The target is the toxin CSTX-20.

Target sequence: WNACTKQSDCEEDECCLDNLFFKRPYCEKRYGAEQRCSAAAVYKEDKDLYYFTCPCVPMYECLGKGSLDENGNTVMKNPKCIMPTL

Starting minibinder: MEELIREFIERIERVIYLDELIEERAAQGVSEREIQRMREEARRAHLLADEAFIRFLRAEAEEAERSGDPNDRRFARRQREKIEIFKARLRELQ

Predicted structure:
Amino acid sequence: WNACTKQSDCEEDECCLDNLFFKRPYCEKRYGAEQRCSAAAVYKEDKDLYYFTCPCVPMYECLGKGSLDENGNTVMKNPKCIMPTL
Amino acid sequence: MEELIREFIERIERVIYLDELIEERAAQGVSEREIQRMREEARRAHLLADEAFIRFLRAEAEEAERSGDPNDRRFARRQREKIEIFKARLRELQ
């Protein structure tokens, strides 16, 4: 795991991730195309860092299939990295 | 799931706030006793934030495991490995 201070210090398939509990941010692998991902990635522009988890590889978004809960609201379940349709 | 995400974001924001506040008050010359009290509060905030994130990671892993899809099981394994890392940090902080 390589230390980093900004996204450009990491490979394209990585992000510079701060989990606030390690001594410094480090490069972590992004979620790959069509792989299950976490939608909890938080980017802080003023520091150029992600917190908690990395996003998907470039060109992909962490999206799930919509389903309805008990109230009829759309809920995203088991999201994965999908290239958005234009 | 949205409530878990909201909770751990709130916990992290408090950690950042307390760490910054400690630096400000130390620069202002606040007593060592007050600084020590603030550091203990920050330590408890870090423990709560770690615990909240572990709950979130566990919920993600359990959701993925119920799916039965091999890719979802790989994701769940990754999240459970992160849980063990954060558990070790939590024990270190206690």

Every structure here, and every gain, loss or tie, is a computational estimate rather than a measurement.

## Step 1: F53L

With F53L, the binder is predicted to perform like the template, meaning the best design so far, which for now is the starting sequence. Leucine in helix 2 rests against target F52 just as phenylalanine does, so that contact does not seem to need a ring. Tied swaps are not carried forward, and F53 stays.

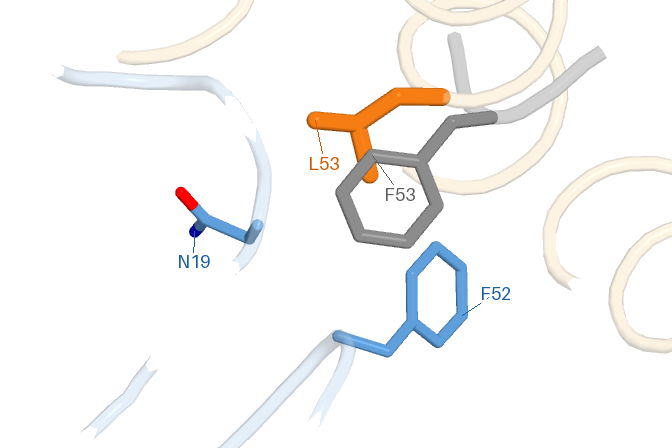
F53L beside target N19 and F52, with the old side chain gray, the new one orange and target residues blue. Throughout, dashed lines are the polar contacts of just the one model drawn; only those that persist from model to model count as bonds in the text.

## Step 2: E13Y

Computed against the template, E13Y comes out flat for binding. The glutamate on helix 1 has no steady partner, and tyrosine only grazes target V42 and K44, probably burying too little of its ring to matter.

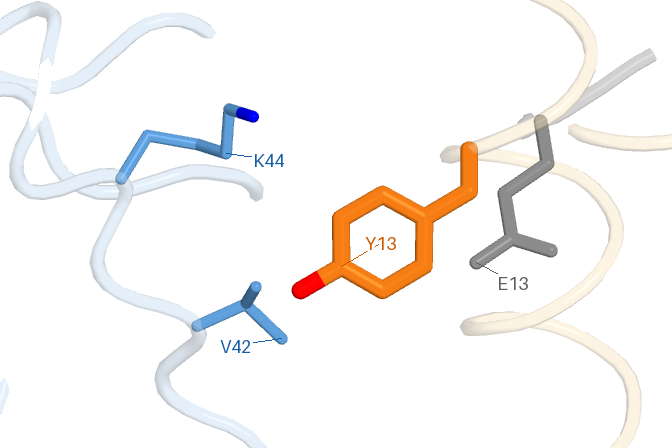
E13Y with target V42 and K44.

## Step 3: R89V

Upon R89V, the complex is expected to form about as readily. The arginine on helix 3 lies against target F22, while valine meets the neighboring F21. Trading one aromatic partner for another may be an even exchange.

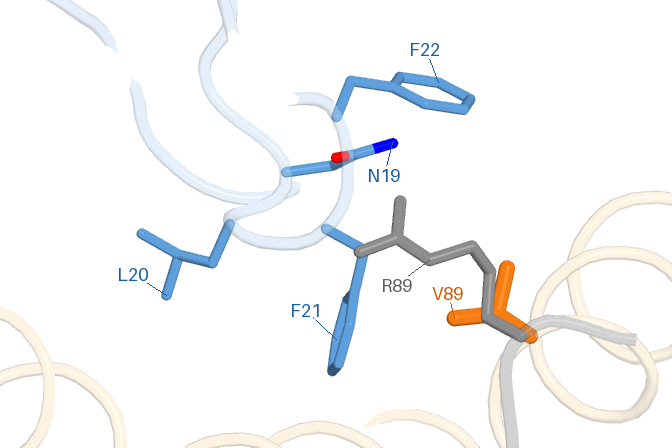
R89V with target N19, L20, F21 and F22.

## Step 4: F86I

Applied to the template, F86I is binding-neutral in the model. This helix 3 phenylalanine touches target N19 and F21, and isoleucine keeps only F21. Binder I85 also comes into contact with F21, which may help offset the smaller side chain.

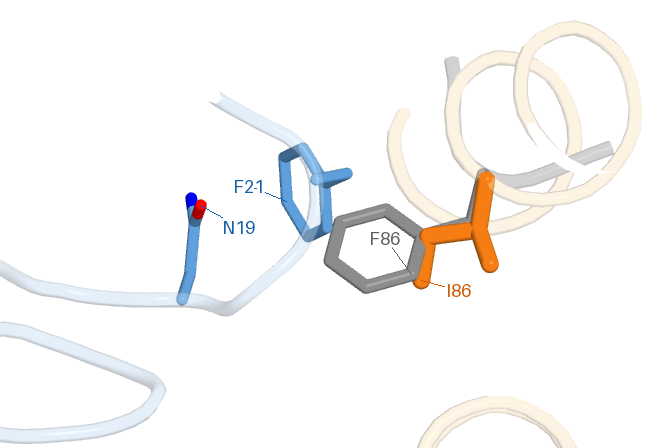
F86I beside target N19 and F21.

## Step 5: I12V

I12V yields a binder predicted to be equivalent to the template. One carbon shorter, this helix 1 side chain still reaches target L20 but lets go of F52. The latter contact appears dispensable here.

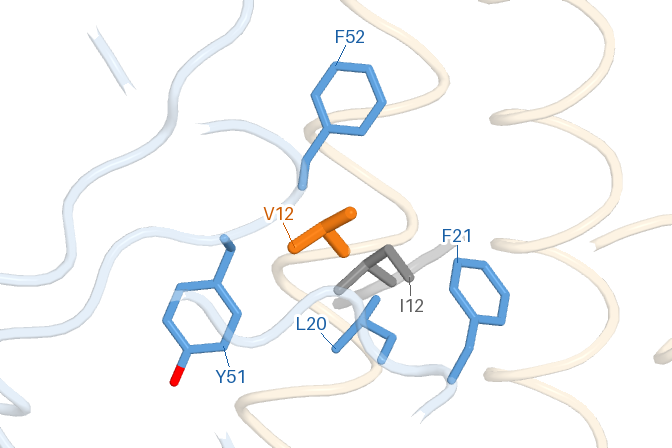
I12V among target L20, F21, Y51 and F52.

## Step 6: R89L

The R89L binder is predicted to match the template. Like valine, leucine exchanges the arginine's contact with target F22 for one with F21. Neither size of aliphatic side chain offers an advantage, so R89 stays.

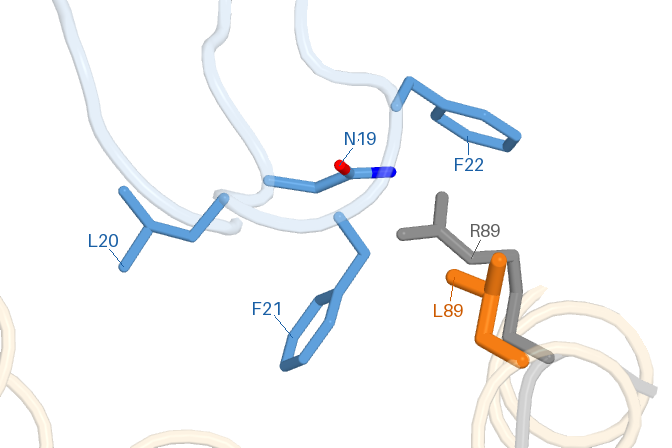
R89L with target N19, L20, F21 and F22.

## Step 7: K82N

For K82N, the computed effect on binding is flat. The helix 3 lysine forms a salt bridge with target E28, whereas the shorter, neutral asparagine finds no lasting partner. New contacts from binder I16 to target K44 and binder L90 to target F21 may compensate, or the bridge may simply be worth little.

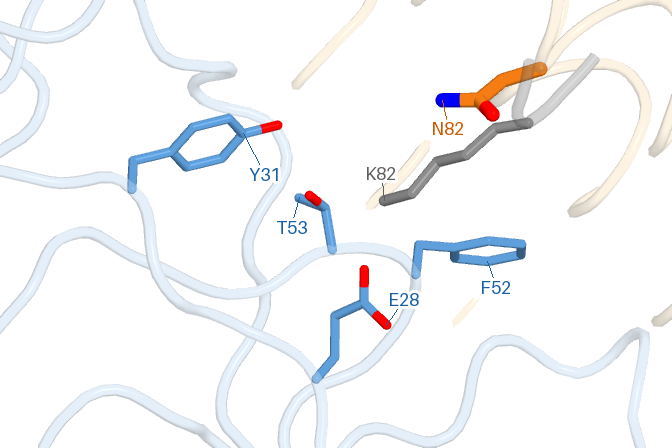
K82N with target E28, Y31, F52 and T53.

## Step 8: R78Y

With R78Y, the modelled complex forms as readily as before. The helix 3 arginine pairs with the charge of target E28 and leans on Y31. Tyrosine replaces both interactions with a hydrogen bond to E28, suggesting that a positive charge is optional here.

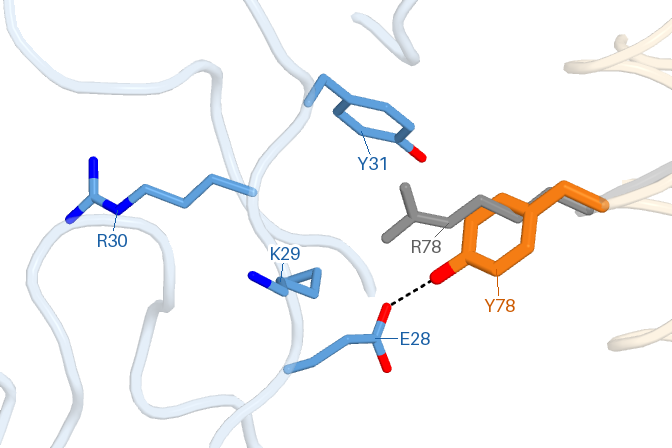
R78Y near target E28, K29, R30 and Y31.

## Step 9: D50E

D50E is predicted to be neutral for binding. Aspartate and glutamate both sit against target F21 from helix 2. The extra methylene adds reach but leaves the chemistry much the same, with a carboxylate beside a nonpolar ring.

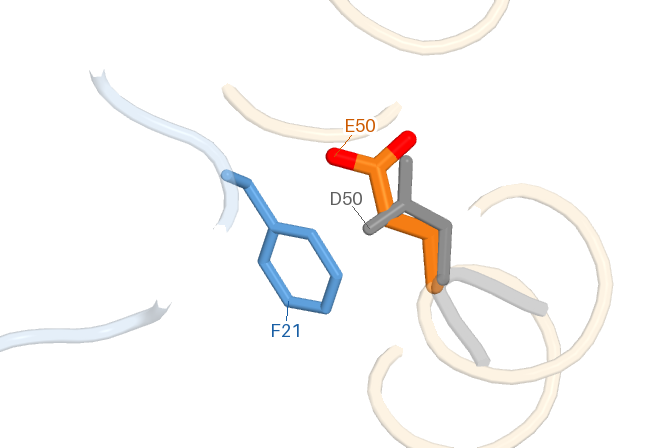
D50E beside target F21.

## Step 10: F56V

F56V yields a far tighter binder in the prediction and becomes the template. The helix 2 phenylalanine presses against target A40, which valine only brushes. Elsewhere, binder I5 meets target A39, binder I16 meets target K44, and binder E63 hydrogen-bonds to the backbone of target N78, while binder R89 leaves target F22.

A plausible reading is that the bulky ring holds the binder off the target loop around A40, and that trimming it lets other positions settle in. A side chain can make a contact and still be in the way.

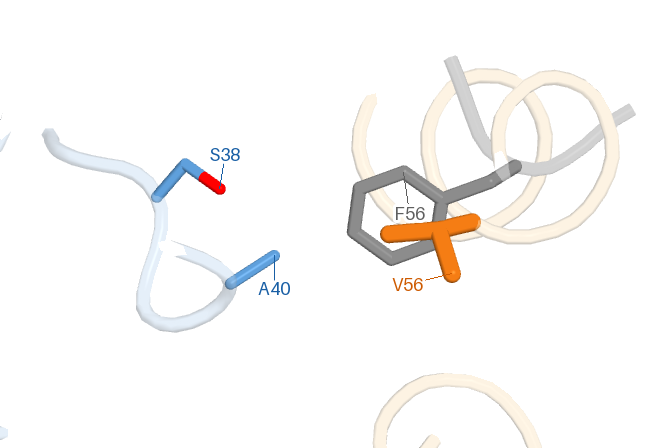
F56V with target S38 and A40.

## Step 11: R78V

With R78V, the binder is expected to perform like the new template. Here the arginine bridges to target E28, hydrogen-bonds to the K29 backbone and touches Y31. Valine does none of this, and binder K82 also loses its bridge to E28. A new salt bridge from binder D72 to target R36 may make up some of the difference.

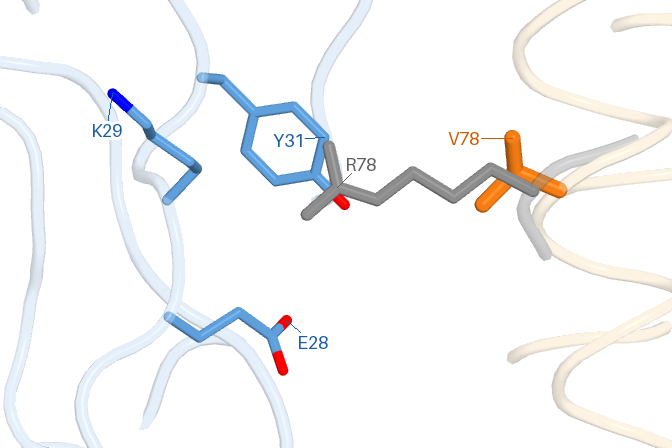
R78V near target E28, K29 and Y31.

## Step 12: F8L

Computed against the template, F8L is positive for binding and is carried forward with F56V. The helix 1 phenylalanine contacts target A40 and F52, while leucine keeps only F52. Binder D72 gains a salt bridge to target R36, but binder I5 and I16 lose their contacts with target A39 and K44, and binder R78 loses its bridge to target E28.

The contacts alone do not explain the gain. As with F56V, a ring is removed from beside A40, so relief of crowding is one possibility.

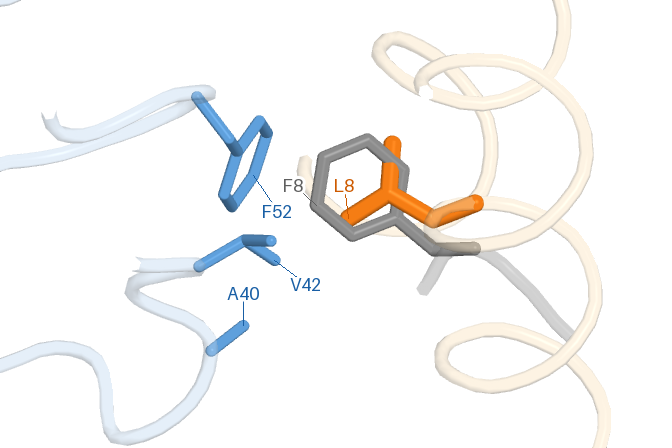
F8L among target A40, V42 and F52.

## Step 13: D50V

Upon D50V, the complex is predicted to form more readily, and the swap joins the template. Both side chains touch target F21, but valine can cover the ring without the cost of stripping water from a charge. That interpretation also fits the tie for D50E, which keeps the acid.

Binder F53 now reaches F21 too, binder R89 hydrogen-bonds to the F21 backbone, and binder K82 forms a salt bridge with target E28.

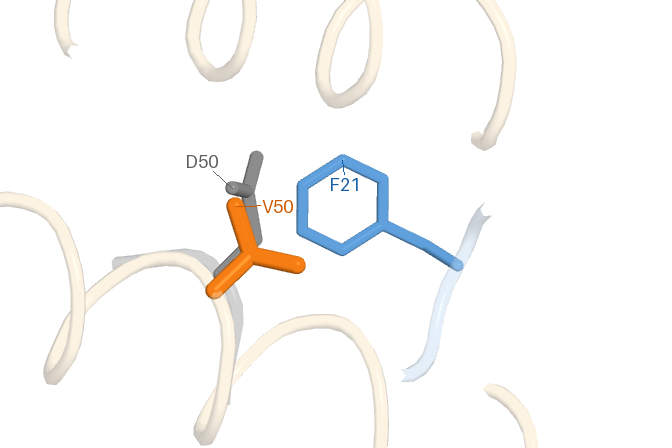
D50V beside target F21.

## Step 14: F86A

Applied to this template, F86A disfavors binding in the model and is dropped. Alanine still touches target F21 but loses N19. Binder V50 also comes off F21, and binder I12 and V15 come off target L20, losses that new contacts from binder I9 and I85 apparently cannot repay. Since isoleucine is tolerated on the starting template, position 86 probably needs hydrophobic bulk more than aromaticity.

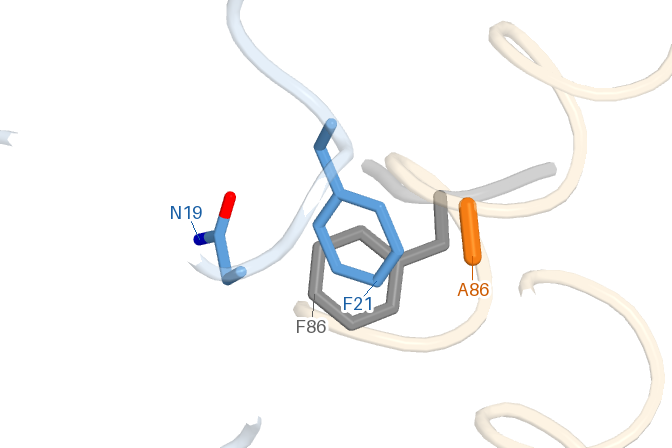
F86A with target N19 and F21.

## Step 15: R78K

R78K gives a binder of about the same predicted affinity. In this template, arginine only skims target Y31 and Q35, and lysine skims Q35 alone. Along with the tyrosine and valine results, this suggests a permissive position.

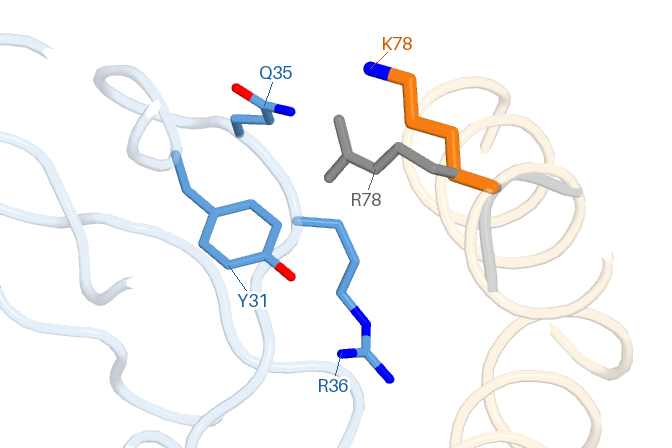
R78K near target Y31, Q35 and R36.

## Step 16: E63V

The E63V binder performs like the template in the prediction. The helix 2 glutamate forms a salt bridge with target R36, lies against K77 and N78, and hydrogen-bonds to the N78 backbone. Valine retains only a faint touch on N78. The contacts do not explain why so much can go at no apparent cost.

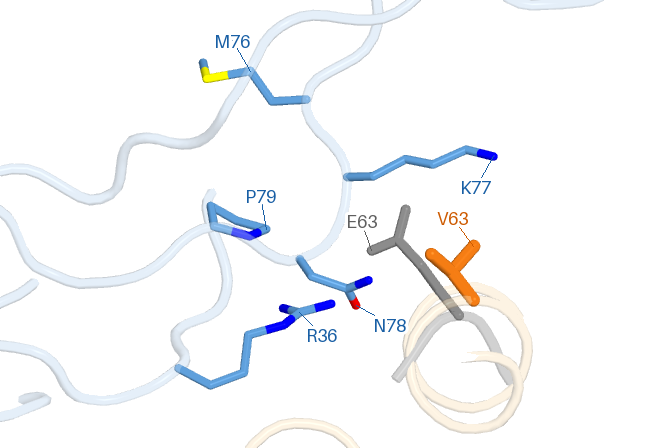
E63V with target R36, M76, K77, N78 and P79.

## Step 17: N71D

The computed outcome of N71D is flat for binding. The helix 3 asparagine hardly reaches target E34 and R36, whereas aspartate hydrogen-bonds to the R36 backbone. Packing shifts elsewhere, with binder I12 and F53 leaving target L20 while target F52 gains partners, so the changes may cancel.

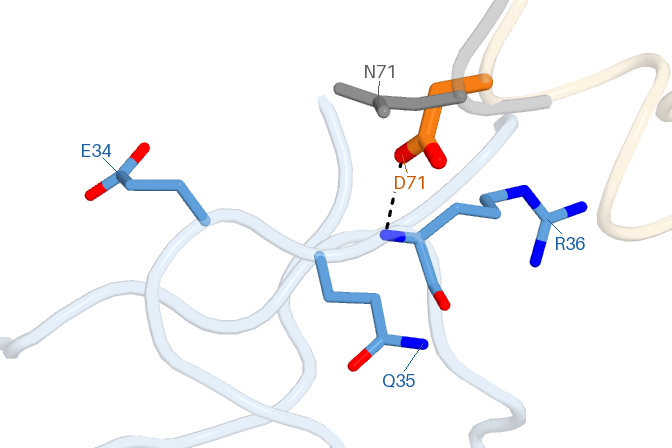
N71D near target E34, Q35 and R36.

## Step 18: N71E

With N71E, the complex is expected to form as readily as with the template. Glutamate makes the same bond to the target R36 backbone and also lies along that residue, while binder I12 again moves from target L20 to F52. Neither acid turns the added hydrogen bond into a net gain, so N71 stays.

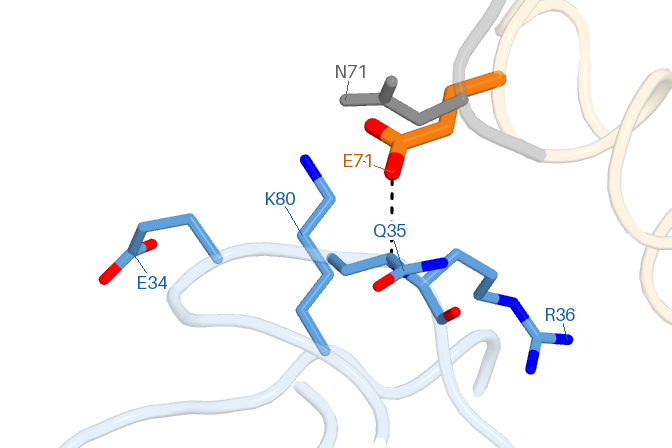
N71E with target E34, Q35, R36 and K80.

## Step 19: F75D

F75D is predicted to disfavor binding and is not kept. The helix 3 phenylalanine spreads across target Y31, R36, C37 and S38, while aspartate touches only R36. An acid next to an arginine looks attractive, but no salt bridge appears, and the small charged group probably cannot replace the ring's broad surface. Binder I12 and F53 also lose contact with target L20.

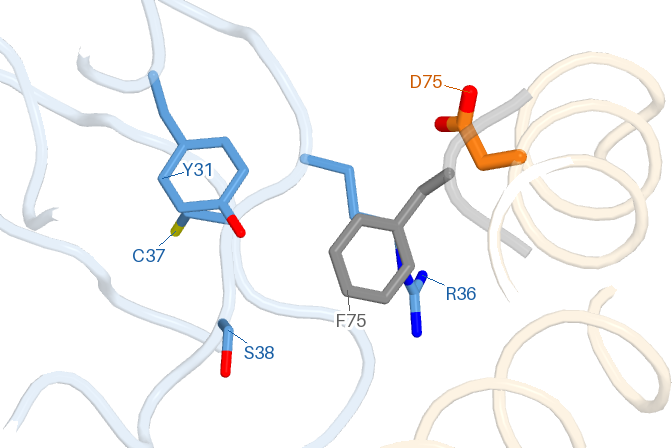
F75D among target Y31, R36, C37 and S38.

## The resulting design

The best design overall is F8L/D50V/F56V, which is predicted to bind far better than the start and has a confidently modelled interface.

Final sequence: MEELIRELIERIERVIYLDELIEERAAQGVSEREIQRMREEARRAHLLAVEAFIRVLRAEAEEAERSGDPNDRRFARRQREKIEIFKARLRELQ

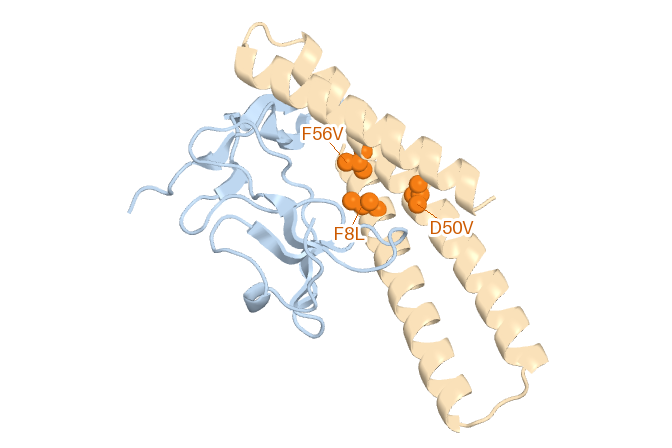
The whole final complex, with the target pale blue, the binder pale orange and the side chains of F8L/D50V/F56V as orange spheres.

## What this target wants

The predictions favor a nonpolar face over target L20, F21 and F52. Binder L8, V56 and L57 meet F52, I12 and V15 cover L20, V50 and F86 meet F21, and F53 spans all three. Position 50 does better with valine than with aspartate, and glutamate is no help. Position 86 appears to need a sizeable hydrophobic side chain. On a second patch, around target Y31 and R36 to S38, phenylalanine is favored at binder position 75.

Near target A40, the predictions favor moderate aliphatic side chains, with valine at binder position 56 giving the largest gain and leucine at 8 adding to it. The polar positions are more forgiving: the single swaps tried at 13, 63, 71, 78, 82 and 89 all tie, even when they remove a salt bridge or add a hydrogen bond.

Going by these models, avoid phenylalanine at binder positions 8 and 56, an acid at 50 or 75, and cutting position 86 down to alanine.